The target is a MerR family transcriptional regulator from Bacillaceae, possibly just one domain of it.

Target sequence: MYRIGELAKLANVSKRTIDYYTQIGLLHAEKTSQSNYRLYSEQALADIHFIEECKVFNMSLQDIKERMELKKSKTNEEDKLIKQAEILATHMKQLEHEIKELKPIFDKMNGEKQELIASRISPQSMALMQSLMVLLH

Starting nanobody, numbered sequentially along the chain: QVQLQESGGGLVQAGGSLRLSCAVSGITFSDYYMYWYRQAPGKQRELVAIIDLDGDPDYADSAKGRFTISRDNTKNTVYLQMDNLKPEDTAVYYCNALNEDGNYWGQGTQVTVSS

The two are predicted to dock like this:
Amino acid sequence: MYRIGELAKLANVSKRTIDYYTQIGLLHAEKTSQSNYRLYSEQALADIHFIEECKVFNMSLQDIKERMELKKSKTNEEDKLIKQAEILATHMKQLEHEIKELKPIFDKMNGEKQELIASRISPQSMALMQSLMVLLH
Amino acid sequence: QVQLQESGGGLVQAGGSLRLSCAVSGITFSDYYMYWYRQAPGKQRELVAIIDLDGDPDYADSAKGRFTISRDNTKNTVYLQMDNLKPEDTAVYYCNALNEDGNYWGQGTQVTVSS
């Protein structure tokens, strides 16, 4: 169990971020009968790491919350995986569309501008490919 | 169309100061938590500062006492005042706007601190 300051240090986020996540229902704090301050479990640390990773992929907090709530569904494990795969496929389709629209513009740019754009995209692209490889293997 | 445009980066000597700005358009700026992150070459992006909807700030340990985040909702702009800069502050600094409905990132501004 962690106090909010301990959790913030362990998760490398601010206490205000943890407060915000708690306020909107992404995190759940517990009270003890001996105190009025909030305590967080090991699950809260794992949840923050998941949230912070999703933020890199431009997911809103509502999108993240919906994904986390699907994991807690009483639906059997197979149905949960199918639904998560459909959501993922939709986001990948949107991303593919954006890349296809960018490609002709990118191809007409000079090499310096092409390298600038590639440097912005490459870290996220590598993380996505690694995550997909883990999922599909 | 949502845009976050960082500015104010550059080259500065150790001990110097810079003020970063992030101008935001295409959203209701006052409804978003604003963050500054930074990423040095070969490292993961890390939190620097956050400012909530009420203008109350919080800081990573590396920034406390040296950096000040502020926001001006009439100009749709968030600022990062960086004082007593050190070579380890060298990074690309990113602005991020986040709430339940949206998550938007700027393209970043380079800060280079020479010894």
């Amino acid at each position: 169990m962690y106090r909010i300051g301990e959790l913030a240090k362990l998760a490398n986020v601010s206490k205000r971020t943890i407060d915000y996540y708690t306020q909107i229902g992404l995190l759940h704090a517990e009270k003890t009968s001996q105190s009025n301050y909030r305590l967080y479990s090991e699950q809260a640390l794992a949840d923050i790491h998941f949230i912070e990773e999703c933020k890199v992929f431009n997911m809103s907090l509502q999108d993240i919350k919906e994904r986390m709530e699907l994991k807690k569904s009483k639906t059997n494990e197979e149905d949960k995986l199918i639904k998560q795969a459909e959501i993922l496929a939709t986001h990948m389709k949107q991303l593919e569309h954006e890349i296809k629209e960018l490609k002709p513009i990118f191809d007409k740019m000079n090499g310096e501008k092409q390298e600038l754009i590639a440097s912005r995209i490459s870290p996220q692209s590598m993380a996505l490919m690694q995550s997909l490889m883990v999922l599909l293997h | 169309q949502v845009q976050l445009q960082e500015s104010g980066g550059g080259l500065v000597q150790a001990g110097g100061s810079l003020r970063l700005s992030c101008a935001v358009s295409g959203i209701t700026f006052s409804d978003y938590y604003m963050y500054w992150y930074r990423q040095a070459p070969g490292k993961q992006r890390e939190l620097v500062a956050i400012i909530d909807l009420d203008g109350d700030p919080d800081y990573a340990d590396s920034a406390k006492g040296r950096f000040t985040i502020s926001r001006d909702n009439t100009k749709n702009t968030v600022y990062l005042q960086m004082d007593n800069l050190k070579p380890e502050d060298t990074a690309v600094y990113y602005c991020n706007a986040l709430n339940e409905d949206g998550n938007y990132w700027g393209q970043g501004t380079q800060v280079t601190v020479s010894s």

All structures and binding effects described here are computed predictions, not measurements.

The first step swaps in D58Y and N99D, and relative to the starting design the variant is predicted to bind far worse. The binder's Asp58, in CDR2, lies against the target's Ser14 and Arg16 and hydrogen-bonds to the backbone of Lys15 and Arg16. A small carboxylate suits this spot at the start of a helix, and a bulky tyrosine is unlikely to reproduce its bonds. Asn99, in CDR3, pairs backbone to backbone with the target's Leu61. The variant cannot be placed reliably on the target, so its new contacts are unknown, and neither swap is kept.

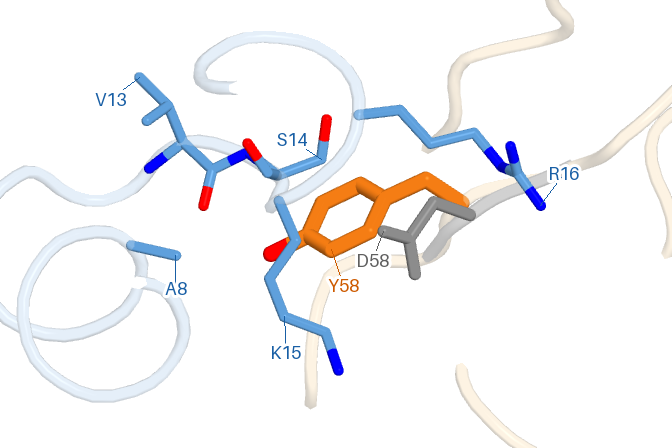
D58Y overlaid on the starting pose near the target's Ser14, Lys15 and Arg16, with the old side chain gray, the new one orange and target residues blue. Each close-up shows one of several predicted models, with close polar atoms joined by dashes; the text goes by what most predictions agree on, which may be fewer bonds.

With Y33N and Y35A introduced in CDR1, predicted affinity falls sharply. The binder's Tyr33 rests against the target's Tyr20, and Tyr35 hydrogen-bonds to Thr17 on the same helix. No dependable pose emerges, but replacing both rings with small side chains plausibly leaves that helix face uncovered.

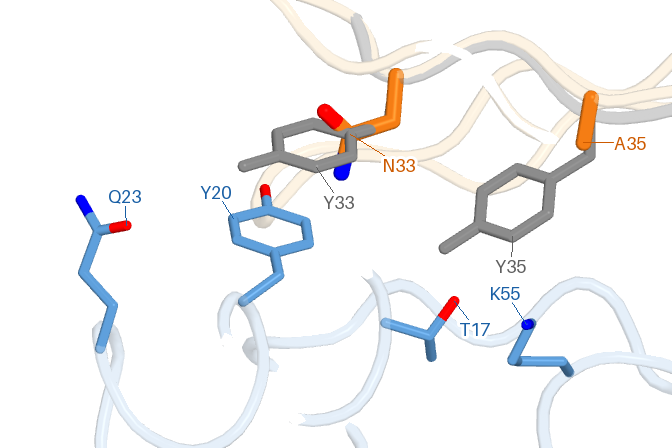
Y33N and Y35A overlaid on the starting pose, with the target's Thr17 and Tyr20.

If I50T, P57D, D58T and E100M are engineered into the binder, the target is expected to find it a looser partner. The three CDR2 positions all meet the target's Arg16: Ile50 leans on it, Pro57 bonds to it through the backbone, and Asp58 holds its main chain. In CDR3, Glu100 touches the target's Ile24 and makes backbone hydrogen bonds with Ser60 and Gln62. The variant's placement is uncertain, though disturbing so much around Arg16 is a reasonable explanation for the loss.

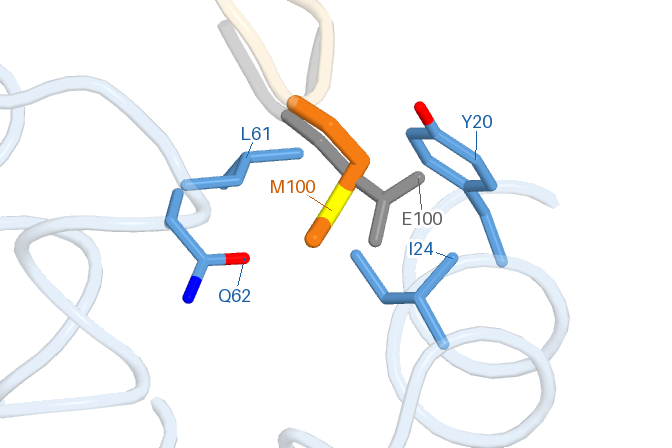
E100M among the target's Tyr20, Ile24, Leu61 and Gln62.

With Y33W, D58I, E100G and D101Y in place, the target is predicted to be engaged far worse than by the best design so far, still the starting one. Isoleucine cannot make the side-chain hydrogen bonds of the binder's Asp58, glycine leaves nothing to meet the target's Ile24, and tryptophan changes the ring facing Tyr20. The binder's Asp101 only grazes the target's Ser60, so it has little contact to lose. Without a credible pose, the damage cannot be divided among the four.

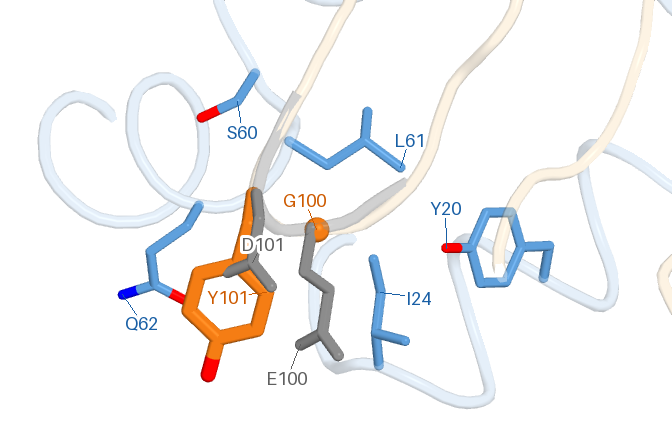
E100G and D101Y overlaid on the starting pose, with the target's Ile24, Ser60 and Gln62.

The next step, I50Y, D52E, N99G and N103M, is computed to be a strongly affinity-reducing change. The binder's Asp52 forms a salt bridge with the target's Arg16, and Asn103 hydrogen-bonds to the backbone of Lys55 and Met59 while lying against Asn58 and Met59. The modelled complex is unreliable, so the reasons are inferred. Tyrosine and the longer glutamate may crowd Arg16, methionine lacks the amide for those backbone bonds, and glycine may loosen CDR3.

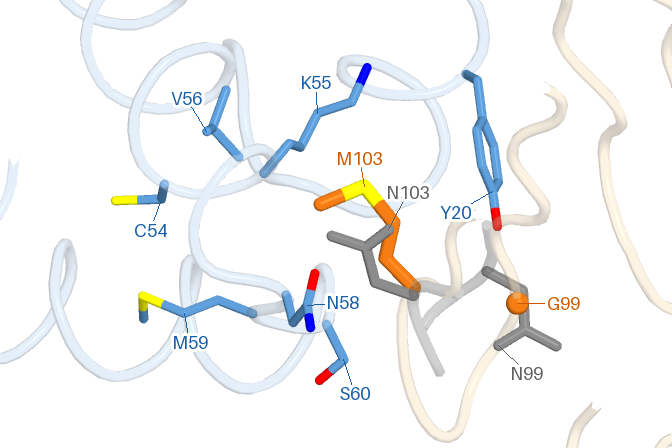
N103M and N99G overlaid on the starting pose, with the target's Lys55, Asn58 and Met59.

In terms of predicted binding, Y33L, D52N, N99Y and E100M together are a step backward. Asparagine removes the charge that pairs with the target's Arg16, and leucine removes the ring beside Tyr20. Again the binder finds no settled position. The loss is milder than most so far, as it is in the other variant carrying E100M. This hints that a nonpolar side chain suits the spot by the target's Ile24, although nothing isolates that swap.

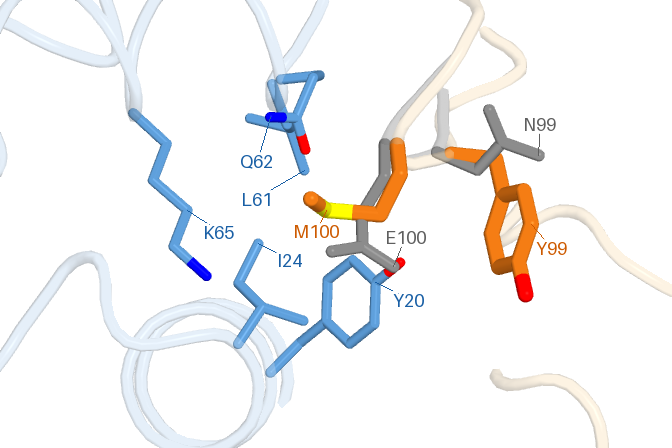
E100M and N99Y with the target's Tyr20, Ile24, Leu61 and Gln62.

Relative to the best design so far, a variant with D56F, P57E, N99L and D101N is expected to bind far worse. The binder's Asp56 touches the target's Arg16, and both it and Pro57 bond to that arginine through their backbones. Asn99 likewise uses its backbone to reach the target's Leu61. Such bonds can survive a swap in principle, so the old contacts explain little and the new ones are unresolved. Altered loop shapes are one possibility.

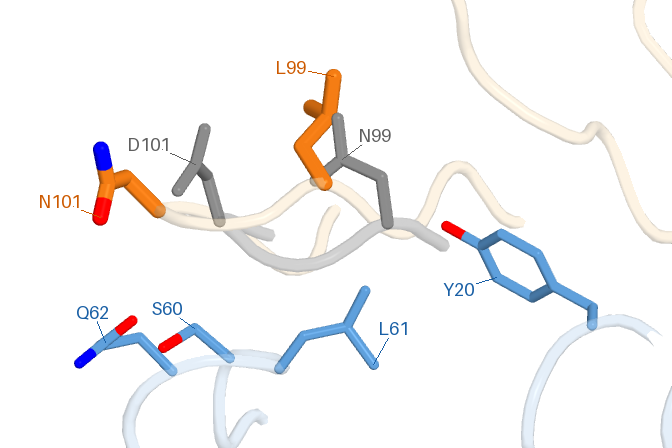
N99L and D101N near the target's Ser60, Leu61 and Gln62.

With only Y33L and N99D introduced, modelled affinity drops steeply, and the pose becomes doubtful. Leucine offers the target's Tyr20 less flat surface than tyrosine does. Aspartate is nearly the shape of the binder's Asn99, but its charge may unsettle the loop that pairs with the target's Leu61. Both swaps have appeared in earlier losses, never alone, so either could be responsible.

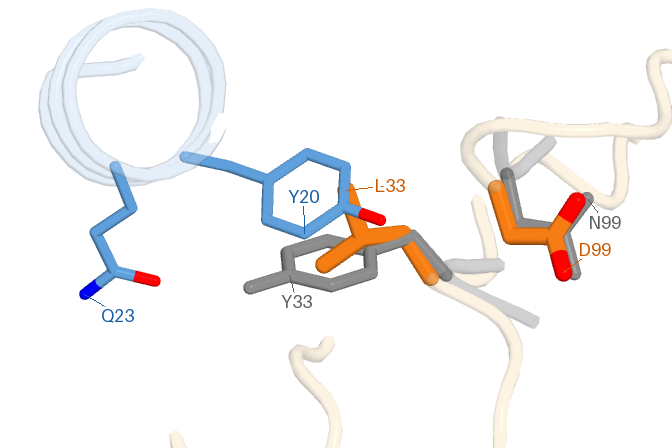
N99D and Y33L with the target's Tyr20 and Gln23.

If Y33N, D58Y, E100D and G102D are built in, the target is predicted to find the binder a much looser partner. The first two again give up the ring against the target's Tyr20 and the carboxylate at the Lys15 and Arg16 backbone. Aspartate at binder position 100 brings its charge in closer and offers the target's Ile24 less hydrocarbon, while Gly102 merely brushes Ser60. No trustworthy pose is available to test these readings.

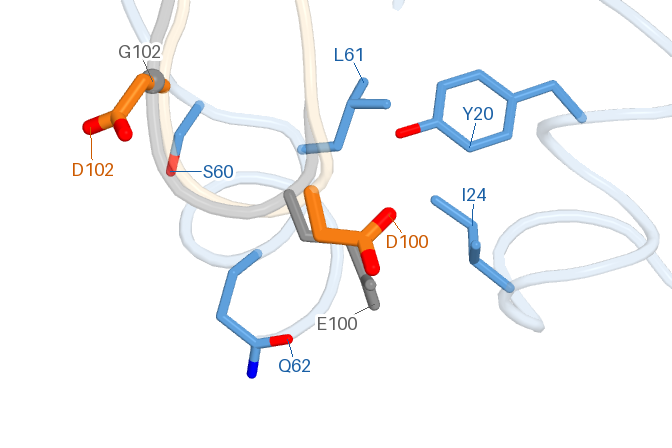
E100D and G102D overlaid on the starting pose, with the target's Ile24, Ser60 and Gln62.

With Y33F and N103W in place, the computed engagement of the target is far worse than with the best design so far. Phenylalanine keeps the ring that meets the target's Tyr20 and loses only a hydroxyl. Tryptophan is the more drastic swap, putting a large ring where a small amide bonds to the backbone of the target's Lys55 and Met59. That makes N103W the likelier cause, but the pose is unresolved and Y33F is not cleared.

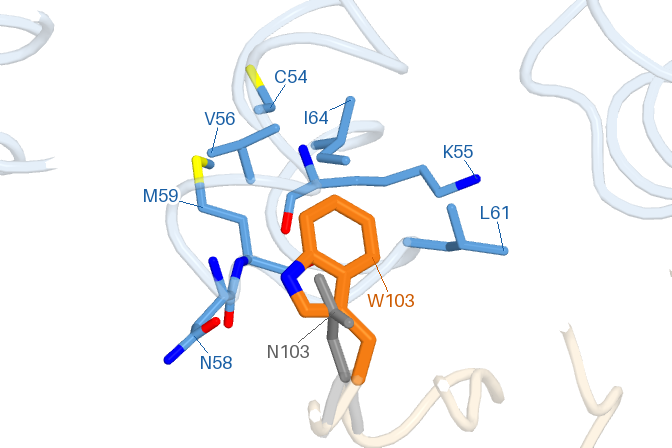
N103W overlaid on the starting pose, with the target's Lys55, Asn58 and Met59.

The I50L and L98I variant is predicted to be an affinity-enhancing change. Both swaps keep the size and nonpolar character of the side chain and alter only its branching. The binder's Leu50 still lies against the target's Arg16, and Ile98 still meets Lys55 and Leu61, while the backbone hydrogen bond from the binder's Asp56 to Arg16 disappears. These contacts do not explain the gain, which may reflect a subtly closer fit. Both swaps are carried forward as the best design so far.

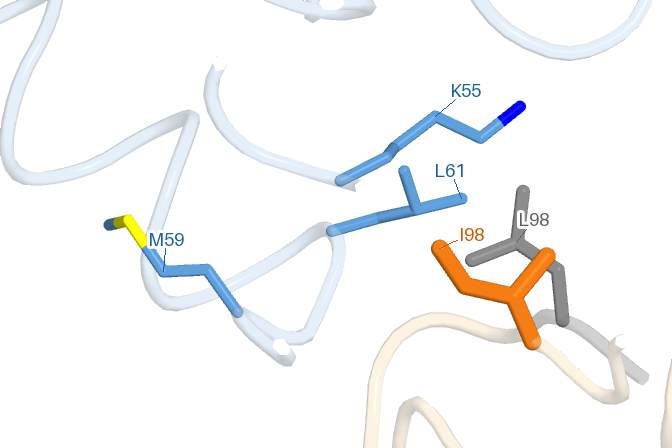
L98I beside the target's Lys55, Met59 and Leu61.

For expected binding, adding Y35K and I98S is a large step backward from that design. Lysine replaces the ring that bonds to the target's Thr17 and brings a positive charge toward a surface that already carries Arg16 and Lys55. Serine is too small and polar to stand in for isoleucine against Leu61 and the hydrocarbon stem of Lys55. The variant has no reliable placement, but both swaps plausibly cost nonpolar contact, and they are dropped.

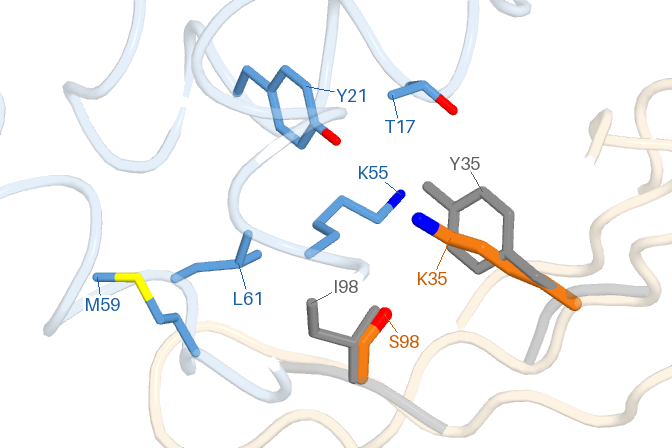
I98S and Y35K overlaid on the earlier pose, with the target's Thr17, Tyr21, Lys55 and Leu61.

Relative to the best design so far, the variant combining Y35W, L50I, E100I and G102T is predicted to bind better. The binder's Trp35 trades the hydrogen bond to the target's Thr17 for broad contact with Thr17, Tyr20 and Tyr21, a patch well suited to a large ring. Ile100 keeps the contact with the target's Ile24 and the backbone bonds to Ser60 and Gln62, and now also rests against Gln62. Position 50 returns to isoleucine, still on Arg16, and Thr102 only skims Ser60.

In the binder's framework, Tyr37 gains close contact with the target's Glu52 and Lys55, and Glu46 gains a hydrogen bond to Asn12. The added surface at binder positions 35 and 100 is an attractive explanation, but no swap can be credited alone. All four are carried forward.

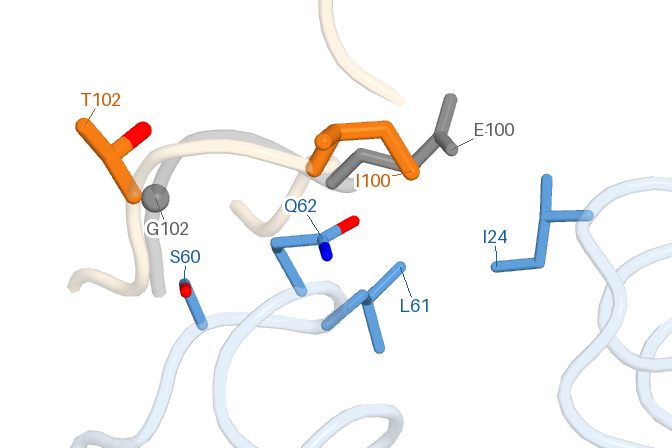
E100I and G102T with the target's Ile24, Ser60, Leu61 and Gln62.

With I50L and D52E introduced into this design, predicted affinity falls a long way, and no convincing pose remains. Both binder positions contact the target's Arg16. Leucine at 50 was part of an earlier gain, whereas D52E has appeared only in large losses, so suspicion falls on the glutamate. It keeps the charge, but its extra length may misalign the salt bridge. Leucine could also fit less well now that Trp35 is present.

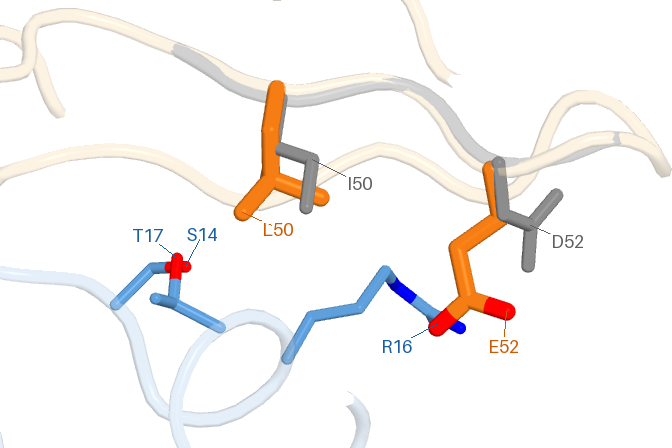
I50L and D52E overlaid on the earlier pose, with the target's Ser14, Arg16 and Thr17.

If Y33H, D58L, Y59F and N99R are engineered in, the target is expected to find the binder a far looser partner. Histidine offers the target's Tyr20 a smaller, more polar ring, and leucine cannot bond to the Lys15 and Arg16 backbone as aspartate does. Arginine adds bulk and charge to the stretch paired with the target's Leu61, while the binder's Tyr59 has only a glancing contact with Ser14 to lose. The pose is too uncertain to rank these causes, and the swaps are discarded.

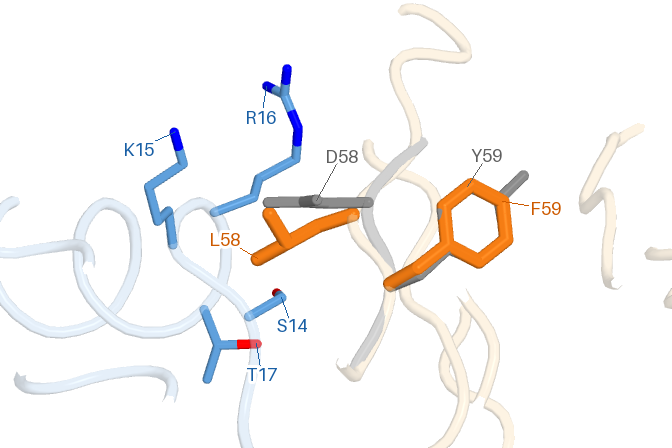
D58L and Y59F overlaid on the earlier pose, with the target's Ser14, Lys15 and Arg16.

The best design overall differs from the start by Y35W, L98I, E100I and G102T. It is predicted to bind far better than the start, with moderate confidence in the modelled interface.

Final sequence: QVQLQESGGGLVQAGGSLRLSCAVSGITFSDYYMWWYRQAPGKQRELVAIIDLDGDPDYADSAKGRFTISRDNTKNTVYLQMDNLKPEDTAVYYCNAINIDTNYWGQGTQVTVSS

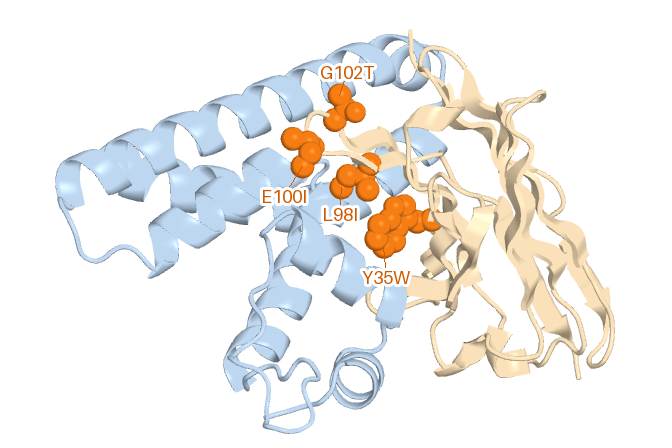
The whole final complex, with the target pale blue, the binder pale orange and side chains that differ from the start as orange spheres.

Around the target's Arg16, the predictions favor short acidic side chains: binder Asp52 for the salt bridge and Asp58 for the backbone of Lys15 and Arg16, with isoleucine or possibly leucine at 50. On the helix face bearing Thr17, Tyr20 and Tyr21, they favor aromatic cover from binder Tyr33 and Trp35. In CDR3, they favor branched nonpolar residues at 98 and 100, against the target's Lys55, Leu61 and Ile24. They also favor keeping Asn99, whose backbone pairs with Leu61, and Asn103, which bonds to the Lys55 and Met59 backbone. The framework contributes too, with binder Tyr37, Arg45 and Trp105 along the target's Glu52, Lys55 and Val56, and Glu46 and Leu47 by Asn12 and Val13.

The predictions argue against replacing the binder's Tyr33, Asp52, Asp58, Asn99 or Asn103, even with near relatives, and against small or charged residues at 35 or serine at 98. Every swap comes in combination with others, so these cautions are patterns rather than verdicts on single residues. Overall, the predictions favor leaving those polar contacts intact and refining the nonpolar fit between them.